Interviewer: How can an antibody cover a greasy, aromatic pocket while also satisfying the charges and exposed backbone around its rim? That is the problem posed by the FKBP-type PPIase domain of MIP, an outer membrane protein from Legionella pneumophila.

The target sequence is: SDTVTVEYTGRLIDGTVFDSTEKTGKPATFQVSQVIPGWTEALQLMPAGSTWEIYVPSGLAYGPRSVGGPIGPNETLIFKIHLISVKKSS

The starting antibody Fv is: VH: EVQLVQSGAEVKKPGESLKISCKGSGYFSMMDNIGWVRQMPGKGLEWMGIIDIFFNYIRYSPSFQGQVTISADKSITTAYLQWSSLKASDTAMYYCARRVVFLGDGYVDLWGQGTLVTVSS VL: DIVMTQTPLSSPVTLGQPASISCRSSQSLYDSNFGNLLSWLQQRPGQPPRLLIYEASNRFSGVPDRFSGSGAGTDFTLKISRVEAEDVGVYYCMQDYDVLSTFGGGTKVEIK

The two are predicted to dock like this:
Amino acid sequence: SDTVTVEYTGRLIDGTVFDSTEKTGKPATFQVSQVIPGWTEALQLMPAGSTWEIYVPSGLAYGPRSVGGPIGPNETLIFKIHLISVKKSS
Amino acid sequence: EVQLVQSGAEVKKPGESLKISCKGSGYFSMMDNIGWVRQMPGKGLEWMGIIDIFFNYIRYSPSFQGQVTISADKSITTAYLQWSSLKASDTAMYYCARRVVFLGDGYVDLWGQGTLVTVSS
Amino acid sequence: DIVMTQTPLSSPVTLGQPASISCRSSQSLYDSNFGNLLSWLQQRPGQPPRLLIYEASNRFSGVPDRFSGSGAGTDFTLKISRVEAEDVGVYYCMQDYDVLSTFGGGTKVEIK
Repeated sequence: SDTVTVEYTGRLIDGTVFDSTEKTGKPATFQVSQVIPGWTEALQLMPAGSTWEIYVPSGLAYGPRSVGGPIGPNETLIFKIHLISVKKSS
Repeated sequence: EVQLVQSGAEVKKPGESLKISCKGSGYFSMMDNIGWVRQMPGKGLEWMGIIDIFFNYIRYSPSFQGQVTISADKSITTAYLQWSSLKASDTAMYYCARRVVFLGDGYVDLWGQGTLVTVSS
Repeated sequence: DIVMTQTPLSSPVTLGQPASISCRSSQSLYDSNFGNLLSWLQQRPGQPPRLLIYEASNRFSGVPDRFSGSGAGTDFTLKISRVEAEDVGVYYCMQDYDVLSTFGGGTKVEIK
């Protein structure tokens, strides 16, 4: 699948940050097919260079499972995503 | 390179305390977890518990709840396993392992080299 | 907790022949977003475990293609298409459905 390079911050509705590329100071790289469905949908629509804030309902994220840290069951996730680049699979 | 490096082998007597460590290096996201796994001599693997180092959320396997203490120091990306009073039955190999949780589903991708703990009179 | 049951306990095989290991979970490991949350591990003699397969069928980086995983729901299989001497060791299935994982009892693969 395609590979993206992004800067992002993920938080809960209450503002709790659960993950951020600011911690490492470096962009992160993901395969579009291997992220939560809410990201896959967003990344397919985002132009390179854009910054979107997306609200991901739990059904497009982790659903009823608890995945550790502050993310509990049925949690809505908020991401601010800056899409730096897309590398198409060939 | 991402690695988990555990503290060295320990020889202890029953009733003594012990704290062993697992230090991570390389990339560690805020959501990654460190777990502890026991392997008794000649036996299989048993998950003891898991900790989110950044947020300090801890889950223990029921059979290990109250038997050990898991803790972490996020400033040095290190998890700990502690006994307040060792028993001979605690003689085992202890592994730490990383469960990655980054935007996708989590799985255990990295294991420490193990810490052999021997408890004998 | 999710109970993982492995068979067989021991699998002696002739070099170059296939091996097959089964794992059953006490509940479904299926997640609608990520598929079947089961991993296979290999522990060579005297070494820590290492990941072979995650999400039931995905080979981890650096794992030879003679290892393959299959199955869904509660029933899973690890296959080694042509066993080599370096494949001797104990293989474990492990559920990833809960953040606190559980292991199968292990299957020893050895050359006969």

Designer: Every structure and binding effect here is computed, and none is measured. Antibody residues carry HC or LC for heavy or light chain, numbered sequentially along each; unprefixed residues belong to the target.

Interviewer: The first trial combines HC D52S/L103F with LC F34S. What do the original residues touch?

Designer: HC D52 hydrogen-bonds to the G69 backbone, HC L103 sits in the pocket among F30, V35, W39 and F79, and LC F34 covers I36 and Y62. The combination scores below the start, which remains the working design. HC F103 reaches Y8 but loses F79 and leucine's backbone hydrogen bonds, while LC S34 trades nonpolar contact for a bond to R65. Either change could be costly, as could losing the G69 bond.

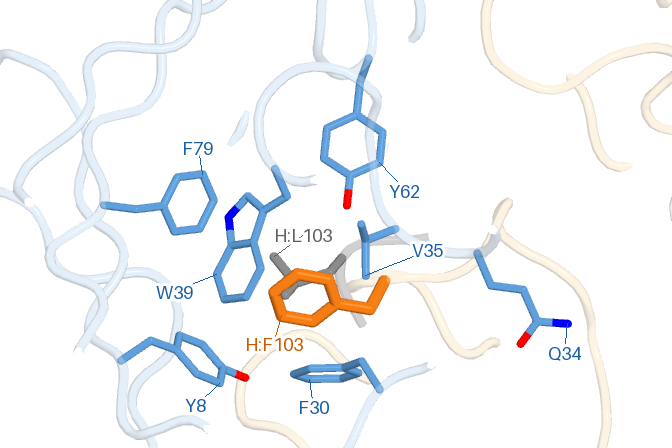
HC L103F among Y8, F30, V35, W39 and F79, with the old side chain gray, the new one orange and target residues blue. Dashes in these pictures mark polar contacts in a single prediction; the text follows the consensus of the predictions, so the two can differ.

Interviewer: What about HC D52N/Y57W/F102S?

Designer: In CDR-H2, HC D52 meets G69 and HC Y57 lies against G69 and P70; in CDR-H3, HC F102 touches F30. This set comes out ahead in the prediction and becomes the working design. The tryptophan covers G68 and G69, the asparagine stays against G69, and the serine only grazes F30. Glycines leave backbone accessible to a broad ring, which may help, though no substitution is isolated.

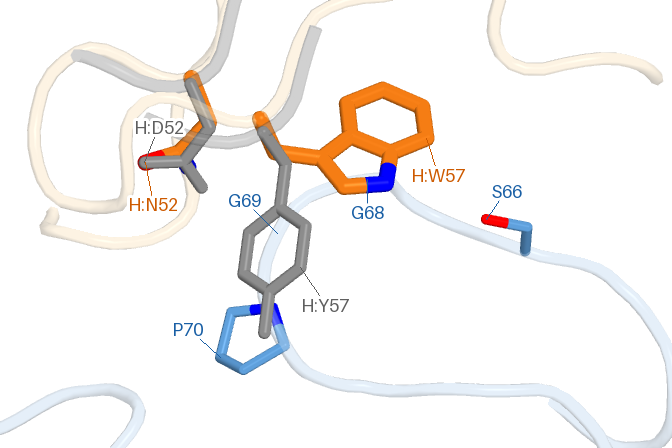
HC D52N/Y57W beside G68, G69 and P70.

Interviewer: And HC R99K/S102T with LC Y97F?

Designer: HC R99 lies near the similarly charged R65, HC S102 grazes F30, and LC Y97 holds R65 through packing and a backbone hydrogen bond. The prediction is about level, so nothing is kept. Lysine makes no lasting contact, threonine meets F30, and phenylalanine preserves both R65 interactions, suggesting they need no tyrosine hydroxyl.

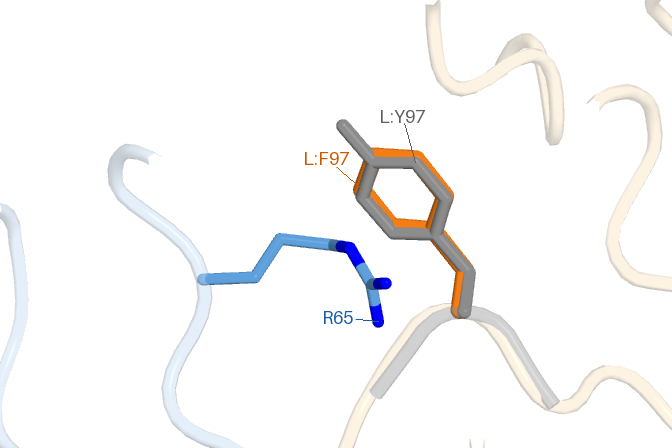
LC Y97F beside R65.

Interviewer: How does HC M31Y/L103F with LC L37Y fare?

Designer: HC M31 contacts F18, D19, Y62 and I71, HC L103 fills the pocket, and LC L37 brushes R65. The variant is far inferior by the score. It cannot be placed reliably on the target, so crowding by the added rings is only a guess.

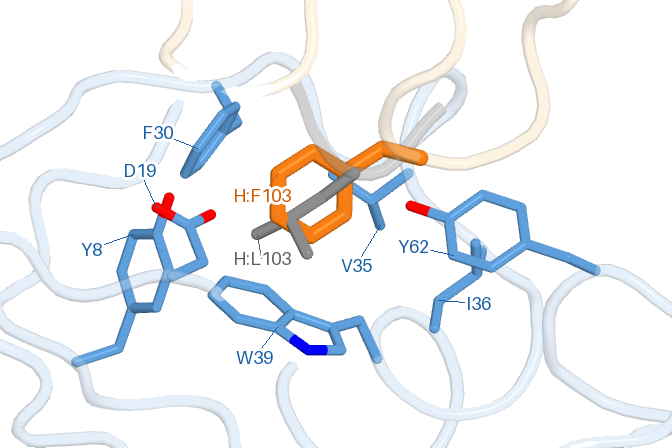
HC L103F with Y8, F30, V35 and W39.

Interviewer: What does LC N58K do alone?

Designer: LC N58, in CDR-L2, has no persistent target contact. Predicted binding is essentially unchanged, and asparagine stays. Lysine finds no partner either, which probably explains the indifference.

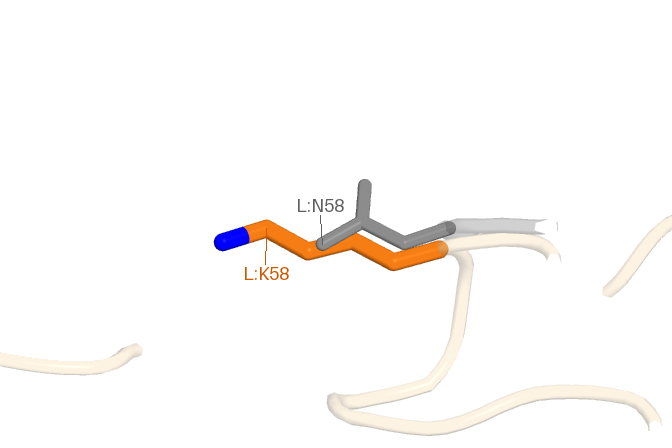
LC N58K, with no target residue near enough to draw.

Interviewer: What happens with HC F54E and LC Y97F?

Designer: HC F54 has no stable contact in the working design, while LC Y97 rests against R65. The pair is predicted to strengthen binding, and both are carried forward. Glutamate forms a salt bridge with K23, and LC F97 keeps the R65 interactions. Giving the lysine a counter-charge is a plausible explanation, although HC W57 and HC R99 also gain bonds to the target backbone.

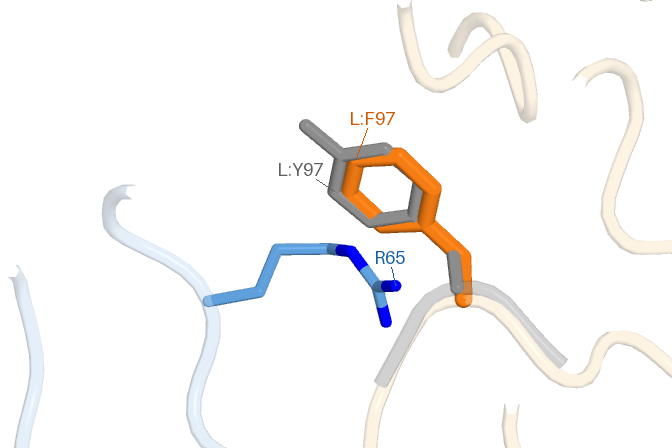
LC Y97F next to R65.

Interviewer: And the reversion HC W57Y?

Designer: The tryptophan covers G68 and G69 and hydrogen-bonds to the G69 backbone. The two versions score about alike, so tryptophan remains. Tyrosine covers the same glycines without that bond, suggesting that either flat ring serves here.

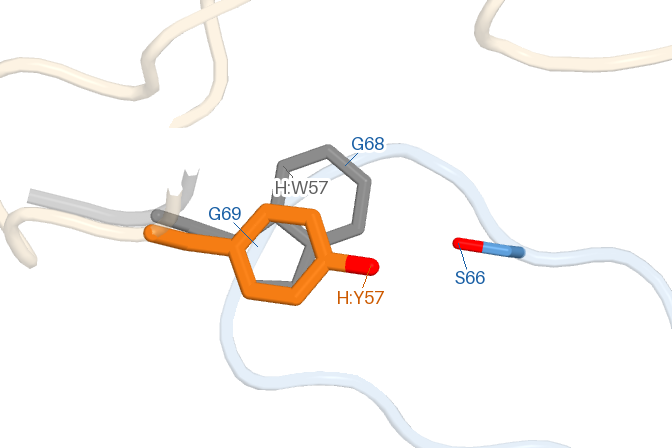
HC W57Y beside S66, G68 and G69.

Interviewer: What about HC S102F with LC N58T?

Designer: The serine just reaches F30, and the asparagine has no regular partner. This pair scores below the working design. Phenylalanine contacts Y8, D19 and F30, but neighbouring HC L103 loses Y8; the threonine remains unengaged. Bulk at the pocket entrance may disturb how the leucine sits.

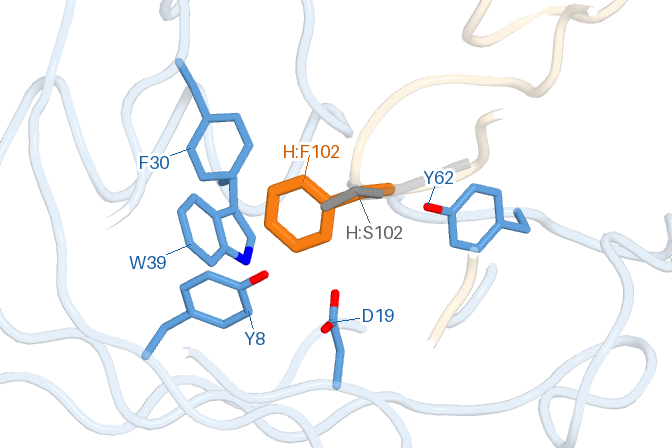
HC S102F among Y8, D19 and F30.

Interviewer: How does HC R99K/S102T behave in this background?

Designer: HC R99 now hydrogen-bonds to the V67 backbone, and HC S102 still skims F30. The variant comes out behind in the prediction. Lysine loses that bond, and as threonine settles against F30, HC L103 again loses Y8. Either loss might be responsible.

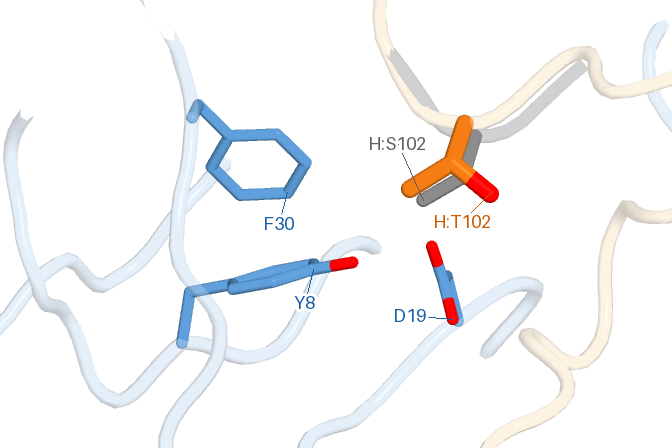
HC S102T near Y8, D19 and F30.

Interviewer: And HC W57D with LC N33S/L37D?

Designer: HC W57 covers the glycines, LC N33 touches P37 and bonds to the backbones of G59 and A61, and LC L37 leans on R65. Together, the substitutions are predicted to weaken binding. LC D37 gains a salt bridge to R65, but LC S33 loses G59 and HC D57 loses G68. The new charge pair apparently cannot make up for what is surrendered.

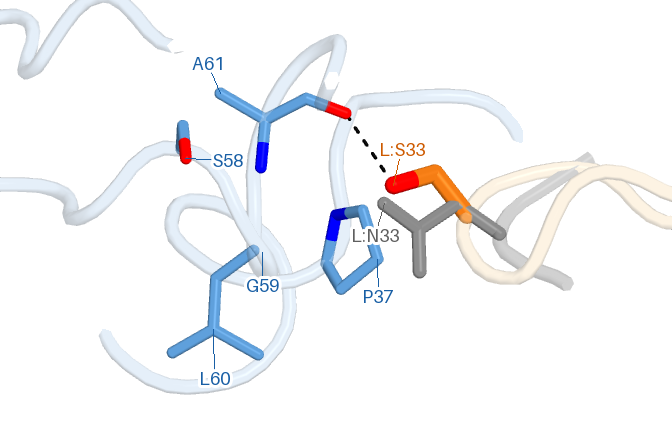
LC N33S beside P37, G59 and A61.

Interviewer: What does HC E54F/W57Y do?

Designer: It replaces the glutamate paired with K23 and the tryptophan over the glycines. The result is inferior by the score. Tyrosine covers G68, G69 and P70, but phenylalanine finds no lasting partner. Because HC W57Y alone is neutral, the lost salt bridge is the likely cause.

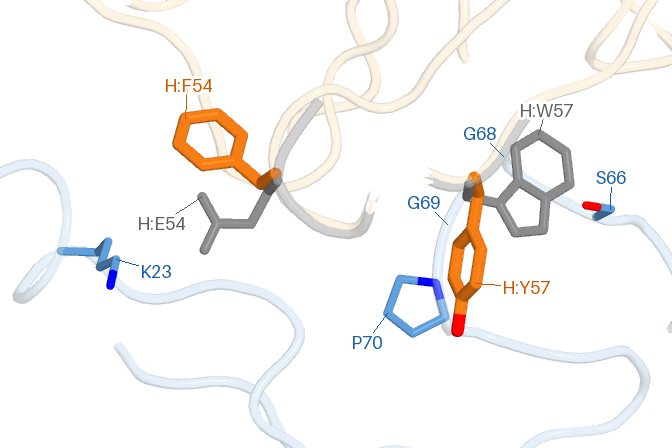
HC E54F/W57Y with K23, G68, G69 and P70.

Interviewer: How about HC R99K with LC S32A/N58K?

Designer: HC R99 bonds to V67 close to R65; neither light-chain residue consistently meets the target. The prediction hardly moves, and the working design stands. HC K99 and LC A32 are unengaged, while LC K58 brushes Q34. The arginine's bond therefore looks dispensable, perhaps because it comes with repulsion from R65.

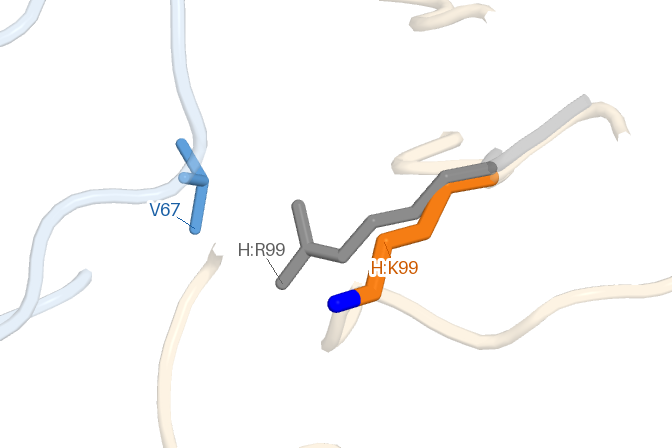
HC R99K near V67.

Interviewer: What follows from HC M30L with LC N33L?

Designer: HC M30 lies along V17, F18, D19, S20 and K23, and LC N33 bonds to G59 and A61. This variant scores far below the working design. HC L30 loses V17, and the K23 salt bridge disappears. LC L33 touches P37 and Y62, but its side chain cannot hydrogen-bond. Stranded polar groups could explain the drop, with the blame unresolved between the substitutions.

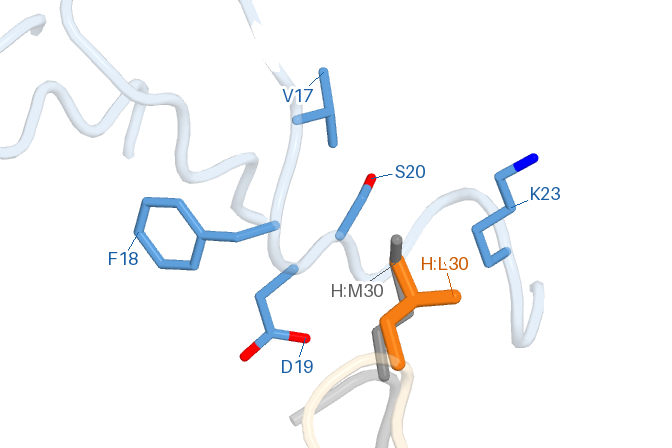
HC M30L along V17, F18, D19, S20 and K23.

Interviewer: And HC F55W alone?

Designer: This CDR-H2 phenylalanine rests against F18 and P70. Tryptophan is predicted to weaken binding. It keeps both partners and adds T16 and V17, so the contacts do not explain the result.

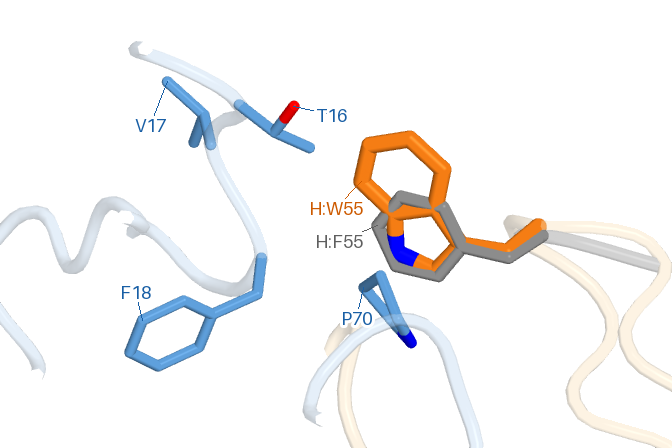
HC F55W with T16, V17, F18 and P70.

Interviewer: What about LC F34L?

Designer: The ring, in CDR-L1, covers I36 and Y62. Leucine comes out behind in the prediction. It touches the same residues, so the difference may lie in how well a flat aromatic surface fits against Y62.

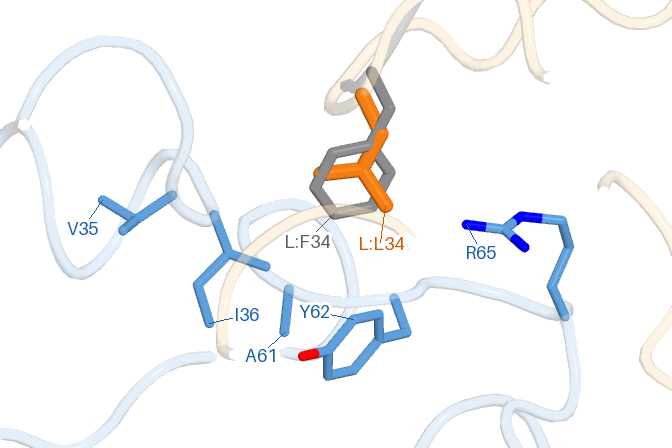
LC F34L beside I36 and Y62.

Interviewer: How does HC V101M fare?

Designer: The valine, in CDR-H3, contacts V67. The outcome is roughly a tie, and valine stays. Methionine also reaches Y62, but HC N33 and HC R99 lose their bonds to the V67 backbone, possibly cancelling any benefit.

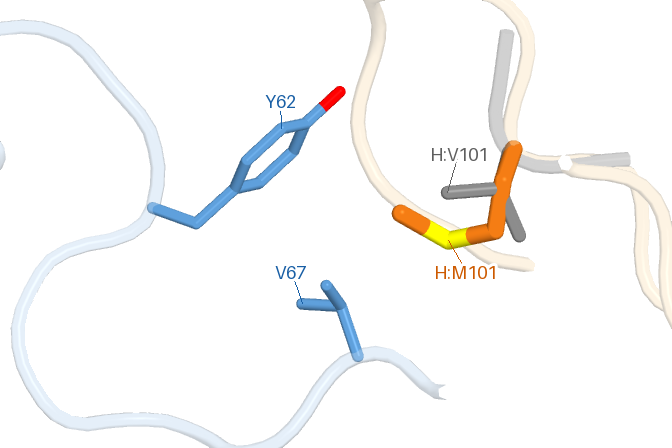
HC V101M with Y62 and V67.

Interviewer: And HC W57N with LC L37W?

Designer: HC W57 spans G68 and G69, and LC L37 sits against R65. By the score, the pair is greatly inferior. Asparagine retains only contact with G69, without the hydrogen bond. LC W37 still meets R65, while HC M30 and HC M31 lose contacts. Less glycine coverage, extra bulk beside R65, or both may shift the antibody.

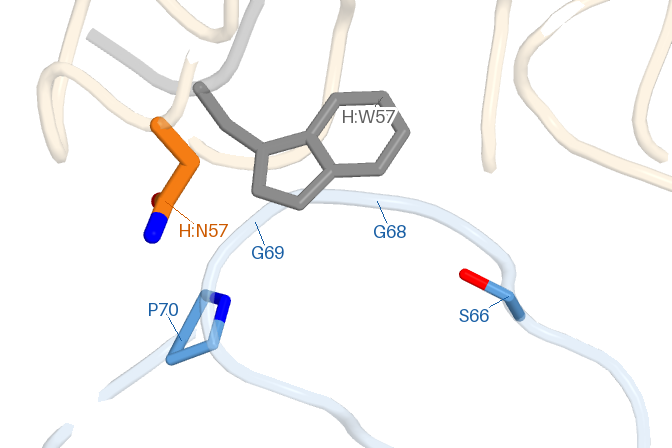
HC W57N near G68, G69 and P70.

Interviewer: What does LC F97Q change?

Designer: This CDR-L3 residue meets R65 with both its ring and its backbone. Glutamine scores about the same and is not adopted. The packing goes but the backbone bond survives, and LC D96 adds another to R65, so the ring seems optional.

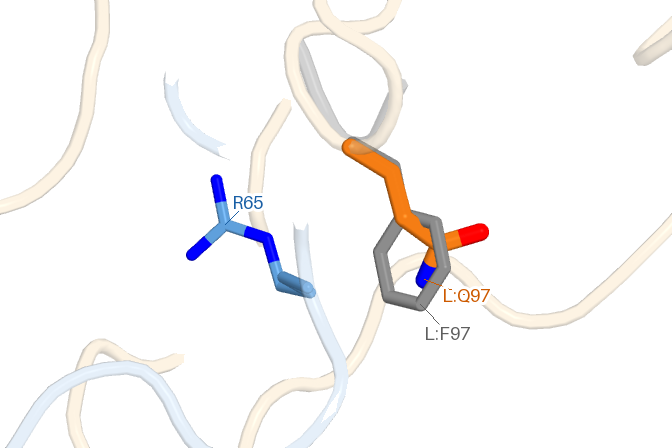
LC F97Q beside R65.

Interviewer: What about HC D105A?

Designer: The aspartate, in CDR-H3, has no stable target contact in the working design. Alanine scores above it and is kept. Its backbone now hydrogen-bonds to R65. Removing a carboxylate that pairs with R65 only in some variants may let the loop settle, or lower the cost of shedding water.

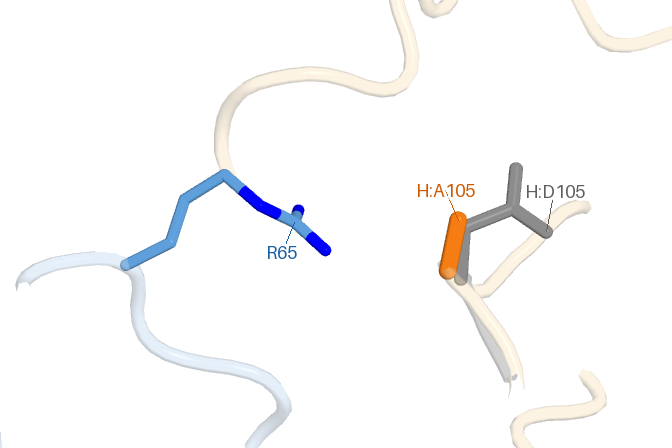
HC D105A beside R65.

Interviewer: Which design is best overall?

Designer: The one carrying HC D52N/F54E/Y57W/F102S/D105A and LC Y97F. It scores far above the start, and its interface is modelled with confidence.

Its sequence is: VH: EVQLVQSGAEVKKPGESLKISCKGSGYFSMMDNIGWVRQMPGKGLEWMGIINIEFNWIRYSPSFQGQVTISADKSITTAYLQWSSLKASDTAMYYCARRVVSLGAGYVDLWGQGTLVTVSS VL: DIVMTQTPLSSPVTLGQPASISCRSSQSLYDSNFGNLLSWLQQRPGQPPRLLIYEASNRFSGVPDRFSGSGAGTDFTLKISRVEAEDVGVYYCMQDFDVLSTFGGGTKVEIK

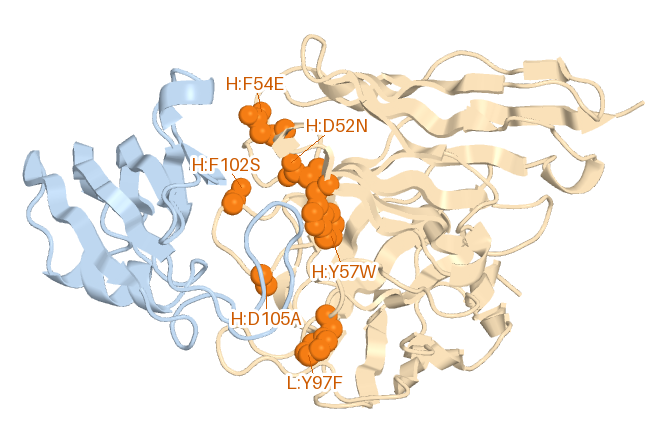
The whole final complex, with the target pale blue, the binder pale orange and side chains that differ from the start as orange spheres.

Interviewer: So what does this target want from a binder?

Designer: The predictions favor leucine at HC 103, seated among Y8, F30, V35, W39 and F79 with its backbone bonded to I36. Nearby, they favor small residues: serine at HC 102 and alanine at HC 105. Around the pocket, the preferred surface has methionines at HC 30 and HC 31 against F18 and D19, phenylalanines at HC 55 and LC 34, and tryptophan or tyrosine at HC 57 over the glycines. On the polar rim, HC E54 pairs with K23, LC D31 pairs with R65 though it is never varied, and LC N33 satisfies exposed backbone.

The predictions argue against enlarging HC F55 or removing the ring of LC F34. Less certainly, because those substitutions come in groups, they discourage phenylalanine at HC 103, large aromatics at LC 37, small polar residues at HC 57, and replacing LC N33. A close fit with satisfied polar groups appears to matter more than touching additional residues.